Our target is a bacterial methylated-DNA--[protein]-cysteine S-methyltransferase, with this sequence: MKEKSPTAERSPRWQAIYEVVARIPYGRVATYGQVAALAGYPGRARQVGYALAGMPEDLDLPWHRVINAQGEVSPRTWTKIHEFQQVLLEREGIVFKGVRLDLKCYRWEPEDS

We start from this 67-residue minibinder: MTRRERILARYREALPEYLEAVAQFEAMKAAEADLDDPENARRFHSLIQAIIIYPRELARLLREYLQ

The predicted pose of the binder on its target:
Amino acid sequence: MKEKSPTAERSPRWQAIYEVVARIPYGRVATYGQVAALAGYPGRARQVGYALAGMPEDLDLPWHRVINAQGEVSPRTWTKIHEFQQVLLEREGIVFKGVRLDLKCYRWEPEDS
Amino acid sequence: MTRRERILARYREALPEYLEAVAQFEAMKAAEADLDDPENARRFHSLIQAIIIYPRELARLLREYLQ
């Protein structure tokens, strides 16, 4: 028996993840792994994915600022849905080369210390 | 074609992609796909983004343009 889907019943963990996502500044991005580490769960990028996929509809978070470790919105085949994420990020001033942004330029560095 | 009609057509065109993403996401969960594999992780994250984007952007645009 596997306990693989720690969905809504893990409210404190998901709340920590949502609070990190809410802090990602306009014009910046964070990777799934970065969000997990900042939320107190390093190595748990899967949990960020579950929290975002299960996010309540009335929670207005900048989910579009969470991106994969490659900085891309469409990993293999171009899809119409992923265009929406790219458009949102471009409206914030992020420049793409194809479907990929430069994480060195745009990755959020919280508490710039 | 009006701006509203163009937006609706675009979202109708994306509906099959959304439904496929949901199905593939659920299949990866049921199969307990190994996310230490970088290709599985890339695919998993891409599916999650599609699941988030489509219903939220459609709802937002409908509220804004269709009254």
């Amino acid at each position: 028996m596997k306990e693989k889907s720690p969905t809504a019943e893990r409210s404190p963990r998901w709340q920590a993840i949502y609070e990190v996502v809410a802090r990602i500044p306009y014009g910046r991005v964070a990777t799934y792994g970065q969000v997990a580490a900042l939320a107190g769960y390093p190595g748990r990028a899967r949990q960020v994915g579950y929290a975002l996929a299960g996010m309540p509809e009335d929670l207005d978070l900048p989910w579009h600022r969470v991106i994969n470790a490659q900085g891309e919105v469409s990993p293999r085949t171009w899809t119409k849905i992923h265009e929406f994420q790219q458009v949102l990020l471009e409206r914030e001033g992020i420049v793409f080369k194809g479907v990929r942004l430069d994480l060195k330029c745009y990755r959020w560095e919280p508490e710039d210390s | 074609m009006t701006r509203r009609e163009r937006i609706l057509a675009r979202y109708r065109e994306a509906l099959p992609e959304y439904l496929e993403a949901v199905a593939q996401f659920e299949a990866m969960k049921a199969a307990e796909a190994d996310l230490d594999d970088p290709e599985n992780a890339r695919r998993f994250h891409s599916l999650i983004q599609a699941i988030i984007i489509y219903p939220r952007e459609l709802a937002r645009l409908l509220r804004e343009y269709l009254q």

The site runs from the target's Arg46 and Tyr50, past Tyr32 and Trp63, to a loop spanning Ser74 to Phe84. The binder's second helix lies along it, with the first helix and the connecting loop adding contacts. Every structure and outcome here is computed, by evaluating modelled interfaces, and none is measured. Each design is compared with the best so far, which we call the working design.

We begin with E32A, in the binder's loop, where Glu32 has no lasting contact with the target. The mutation is predicted to destabilize the complex. The modelled binder has no reliable placement, so contacts cannot tell us why.

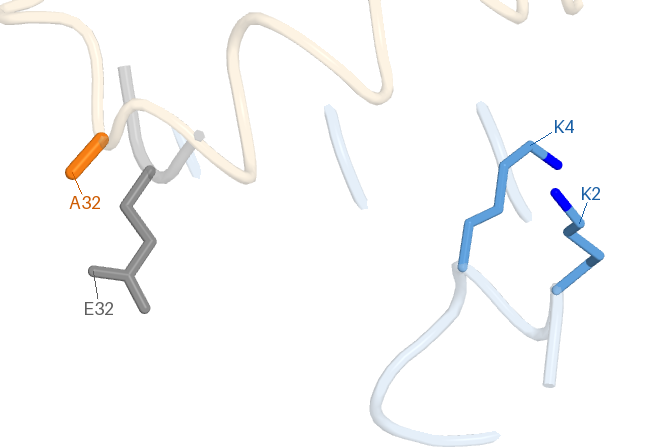
E32A near target Lys2 and Lys4, with the old side chain gray, the new one orange and target residues blue. In every panel, a dashed line is a polar contact in that particular model; the discussion ignores those that don't recur across predictions.

E32D shortens that same unengaged glutamate while keeping its charge. Predicted stability stays about level. Asp32 forms a salt bridge with target Arg46, but an exposed ion pair may gain little over contact with water. We keep Glu32.

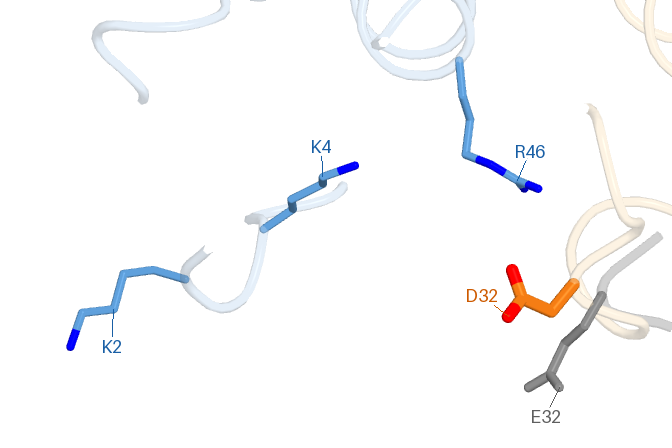
E32D with target Lys2, Lys4 and Arg46.

S46D takes us to the second helix, where the serine rests against target Pro75 and hydrogen-bonds to His82. This is predicted to stabilize the complex, and it becomes the working design. Asp46 bonds to target Ser74 instead, and binder His45 gains hydrogen bonds to target Tyr32 and Gln85, although binder Arg10 loses its salt bridge to target Glu83. The benefit may come from the helix settling differently, more than from the charge.

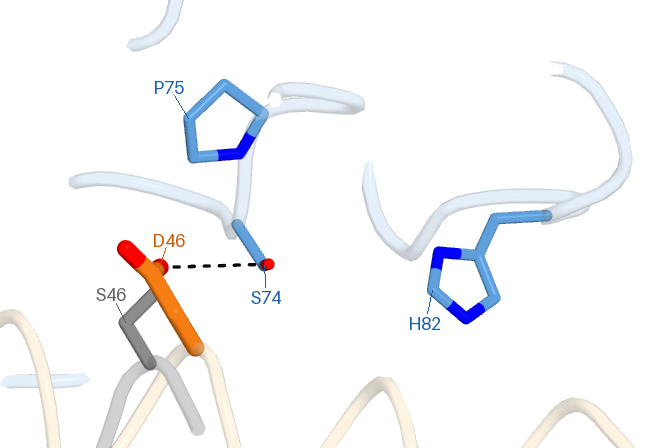
S46D with target Ser74, Pro75 and His82.

A50G removes a methyl group that now lies against target Trp78. The prediction is a destabilized complex, so Ala50 stays. Glycine only grazes the ring, and the lost packing, along with glycine's poor helix propensity, is a plausible cost.

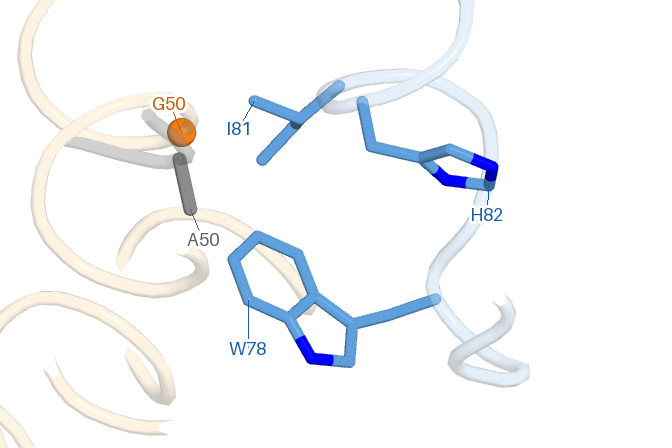
A50G with target Trp78, Ile81 and His82.

I52V trims a second-helix side chain nestled against target Leu52 and Trp63. It is predicted to destabilize the complex greatly, and we drop it. No dependable binding arrangement emerges, so we can only suspect that this version of the binder relies on the fuller hydrophobic contact.

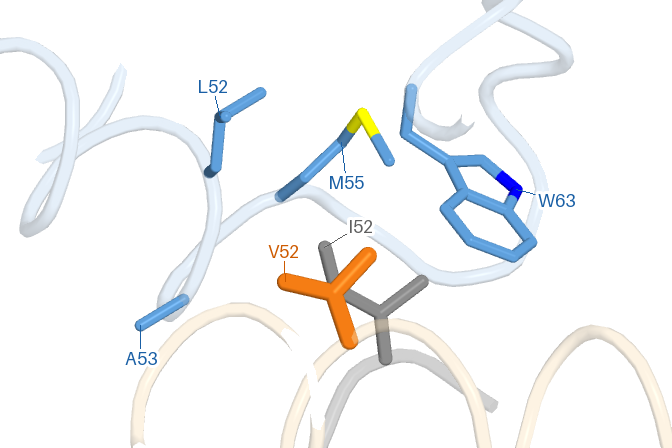
I52V with target Leu52, Ala53, Met55 and Trp63.

I48V makes the same trim one turn earlier, where the isoleucine meets target Tyr32 and Gly49. The mutation is predicted to stabilize the complex and joins S46D in the working design. Val48 touches target Gly49 and Leu52, while binder Tyr54 reaches target Trp78. Facing a glycine means facing backbone, and a smaller side chain may let the helices fit together more comfortably.

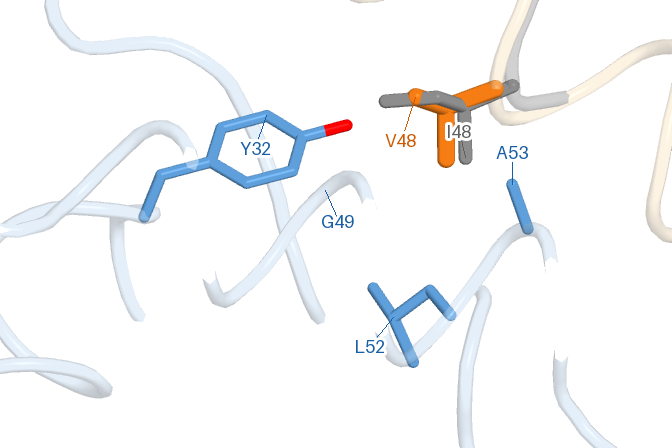
I48V with target Tyr32, Gly49, Leu52 and Ala53.

A50G+I53M changes the alanine beside target Trp78 and an isoleucine against target Trp63. Together they leave predicted stability much the same, and neither is kept. Gly50 again hardly reaches Trp78, while Met53 contacts target Trp63 and Phe84. Methionine might offset the glycine's cost, but we have not seen it alone.

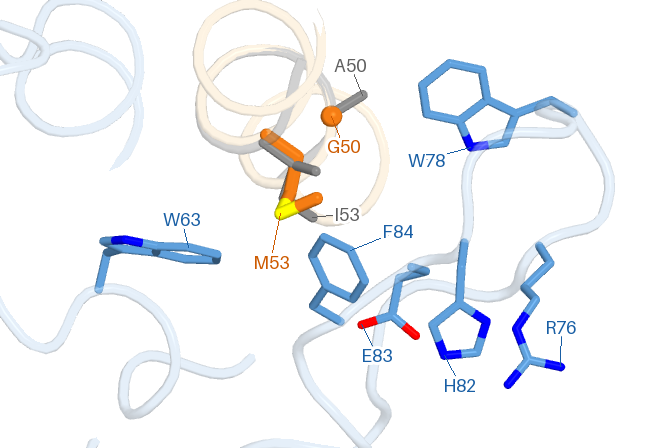
A50G+I53M with target Trp63, Trp78 and Phe84.

A14I+P55K alters both helices: the alanine only brushes target Ile81, and the proline only brushes target Glu57. The pair is predicted to stabilize the complex greatly, and both enter the working design. Ile14 just skims target Lys80, whereas Lys55 hydrogen-bonds to the backbone of target Ala53 and Met55 and lies against Glu57. New hydrogen bonds also link binder Arg10 to the target's Lys80 backbone, and binder Asp46 to target Trp78. Lysine suits the free carbonyls at the end of a target helix, and removing proline may regularize the binder's own helix, but we cannot divide the credit between the mutations.

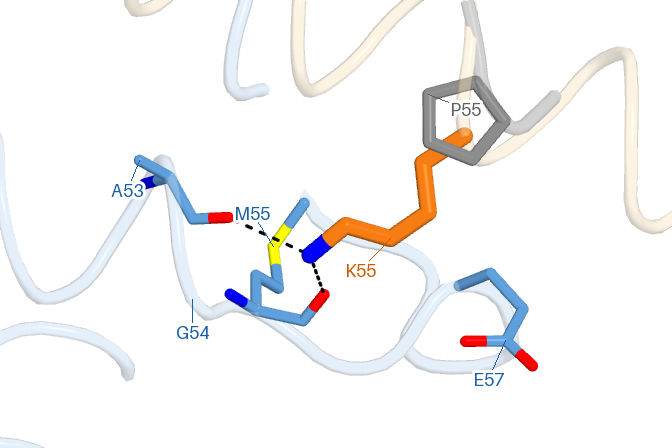
P55K with target Ala53, Gly54, Met55 and Glu57.

Now consider Q24R+H45N. Gln24, on the first helix, scarcely meets target Trp78. His45, on the second, hydrogen-bonds to target Tyr32 and Gln85 and sits among Ile67, Asn68 and Val73. The prediction hardly moves, and the working design stands. Arg24 finds no lasting partner, while Asn45 keeps both hydrogen bonds with less packing, suggesting that the polar groups matter more than the ring.

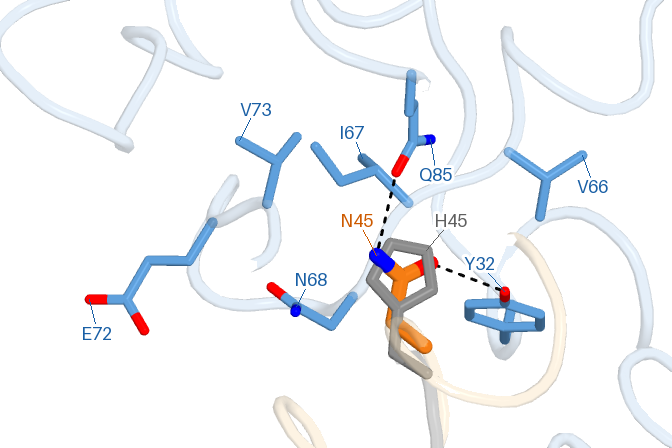
H45N with target Tyr32, Ile67, Asn68, Val73 and Gln85.

H45V puts a nonpolar side chain in place of that histidine between target Tyr32 and Gln85. This design is predicted to destabilize the complex and is set aside. Val45 still touches target Tyr32 and Asn68, but its side chain cannot hydrogen-bond. Given the asparagine result, those missing bonds are the likely cause.

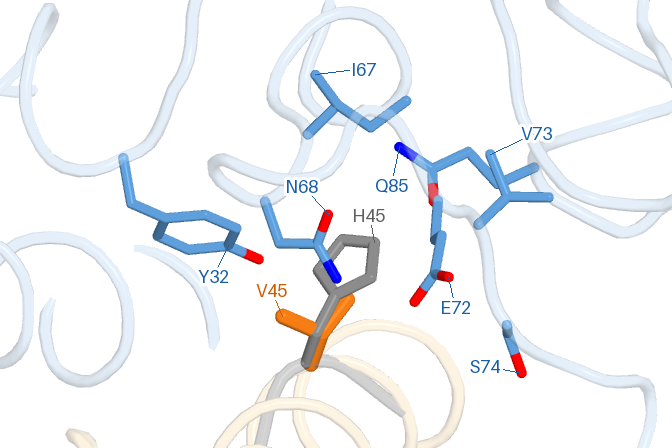
H45V with target Tyr32, Asn68 and Gln85.

D46A removes the carboxylate from a residue bonded to target Ser74 and Trp78. We see no appreciable change in predicted stability, and Asp46 stays. Ala46 holds Ser74 through a backbone hydrogen bond, so the negative charge appears dispensable at this stage.

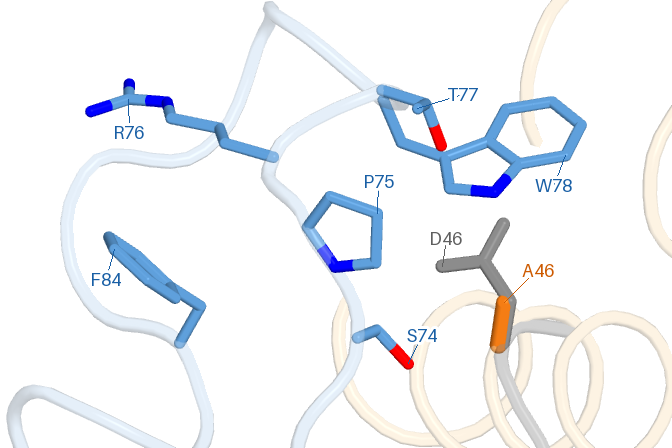
D46A with target Ser74, Pro75 and Trp78.

D46K+Y54E reverses the charge beside target Ser74 and Trp78, and replaces a tyrosine lying against target Trp78, Lys80 and Ile81. The complex is predicted to be about as stable as before, so neither is adopted. Lys46 leans on Ser74 and Trp78 without the hydrogen bonds, and Glu54 touches target Thr79. This target loop seems accommodating, though opposing effects could be cancelling.

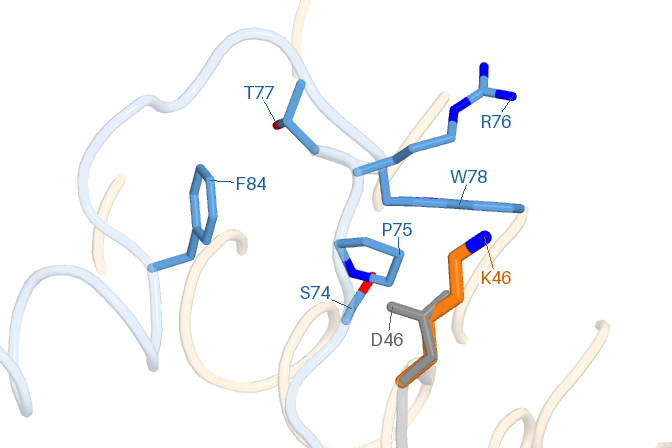
D46K with target Ser74, Arg76 and Trp78.

E17D shortens a first-helix glutamate that rests on target Trp78 and Lys80. The predicted effect is neutral, and we retain Glu17. Asp17 exchanges that packing for a salt bridge with Lys80, apparently an even trade.

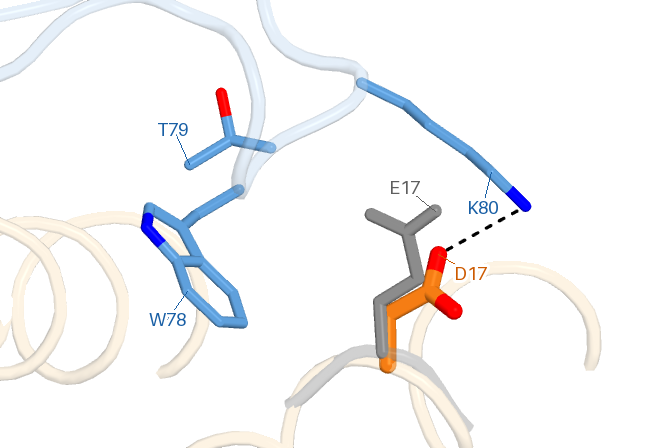
E17D with target Trp78, Thr79 and Lys80.

Q49M replaces a second-helix glutamine tucked against target Trp63 and Gln85. Predicted stability holds steady, and Gln49 remains. Methionine keeps both neighbors and adds target Ser74, but binder Ile53 and Glu57 lose contact with target Phe84 and Ile81, respectively. The gains and losses may balance.

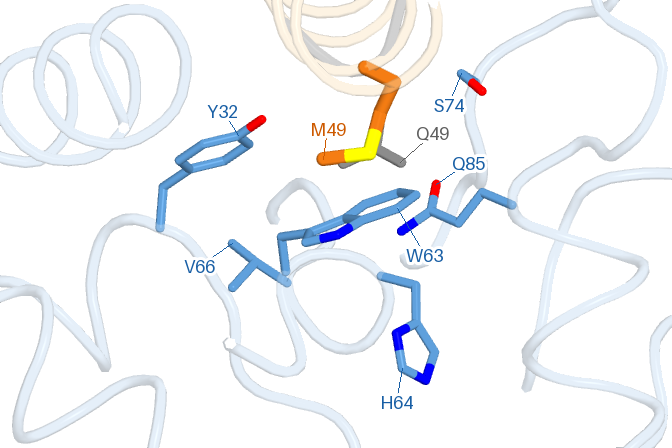
Q49M with target Trp63, Ser74 and Gln85.

R56K changes an arginine that forms a salt bridge with target Asp60, bonds to the target's Glu57 backbone and lies on Trp63. It makes little predicted difference, so we keep Arg56. Lysine loses the salt bridge but preserves the other contacts, and a new hydrogen bond to the target's Leu59 backbone perhaps compensates.

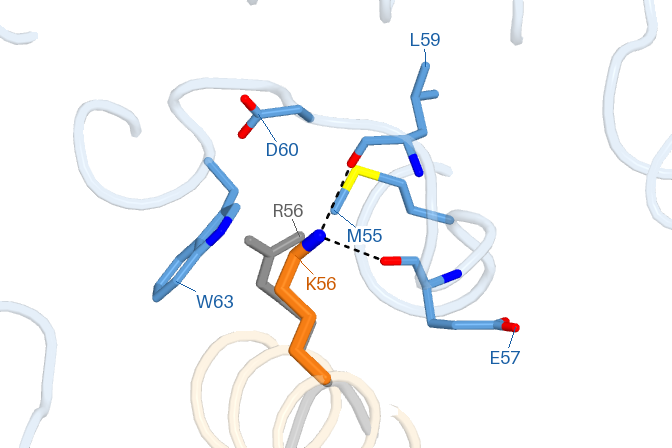
R56K with target Glu57, Leu59, Asp60 and Trp63.

V48F places an aromatic ring where the valine faces target Gly49. It is predicted to destabilize the complex severely and is discarded. Phe48 touches target Tyr32, Gly49 and Leu52, yet binder His45 parts from target Ile67, and binder Glu57 from target Ile81. The ring probably acts as a wedge, adding local contacts while disturbing the fit along the helix.

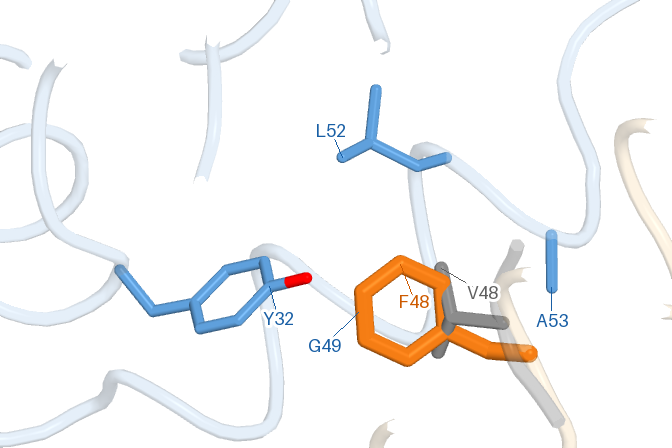
V48F with target Tyr32, Gly49, Leu52 and Ala53.

I52V+Y54E combines the trim against target Leu52 and Trp63 with replacement of the tyrosine on target Trp78, Lys80 and Ile81. Predicted stability is essentially unchanged, and the pair is not carried forward. Val52 keeps both partners, Glu54 meets target Thr79 and Ile81, and binder Val48 gains target Leu52. Why is I52V tolerated here when it is so costly earlier? The mutations adopted since may hold the helix in place, although a contribution from Y54E cannot be excluded.

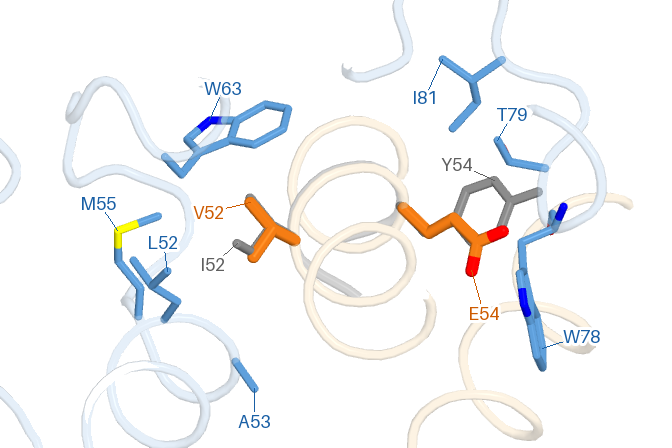
I52V+Y54E with target Leu52, Trp63, Trp78, Thr79 and Ile81.

The best design overall carries A14I+S46D+I48V+P55K, which together are predicted to stabilize the complex greatly relative to the start, with a confidently modelled interface. Here is its sequence: MTRRERILARYREILPEYLEAVAQFEAMKAAEADLDDPENARRFHDLVQAIIIYKRELARLLREYLQ

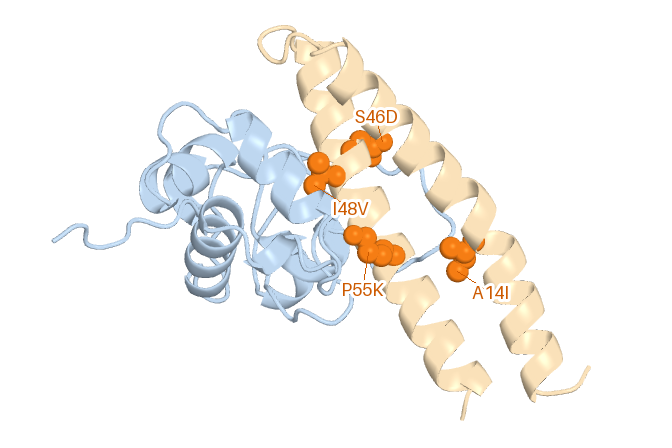
The whole final complex, with the target pale blue, the binder pale orange and the side chains changed by A14I+S46D+I48V+P55K as orange spheres.

So what does this target want? The predictions favor a binder whose second helix carries most of the interface. Binder position 45 needs a side chain that can hydrogen-bond to target Tyr32 and Gln85. Position 48 does best with a compact valine opposite target Gly49. Binder Ala50 covers target Trp78, and hydrophobic residues at 52 and 53 meet the patch around target Trp63, with isoleucine the safer choice at 52. Farther along, long basic side chains at 55 and 56 reach the target's backbone, though the large predicted gain belongs to Lys55 and Ile14 as a pair.

Binder positions 17, 46, 49 and 54 appear more forgiving once the rest is in place, and an added salt bridge does not by itself improve predicted binding. The things to avoid are bulk at 48, a nonpolar residue at 45, glycine alone at 50 and, for reasons the contacts leave open, alanine at 32.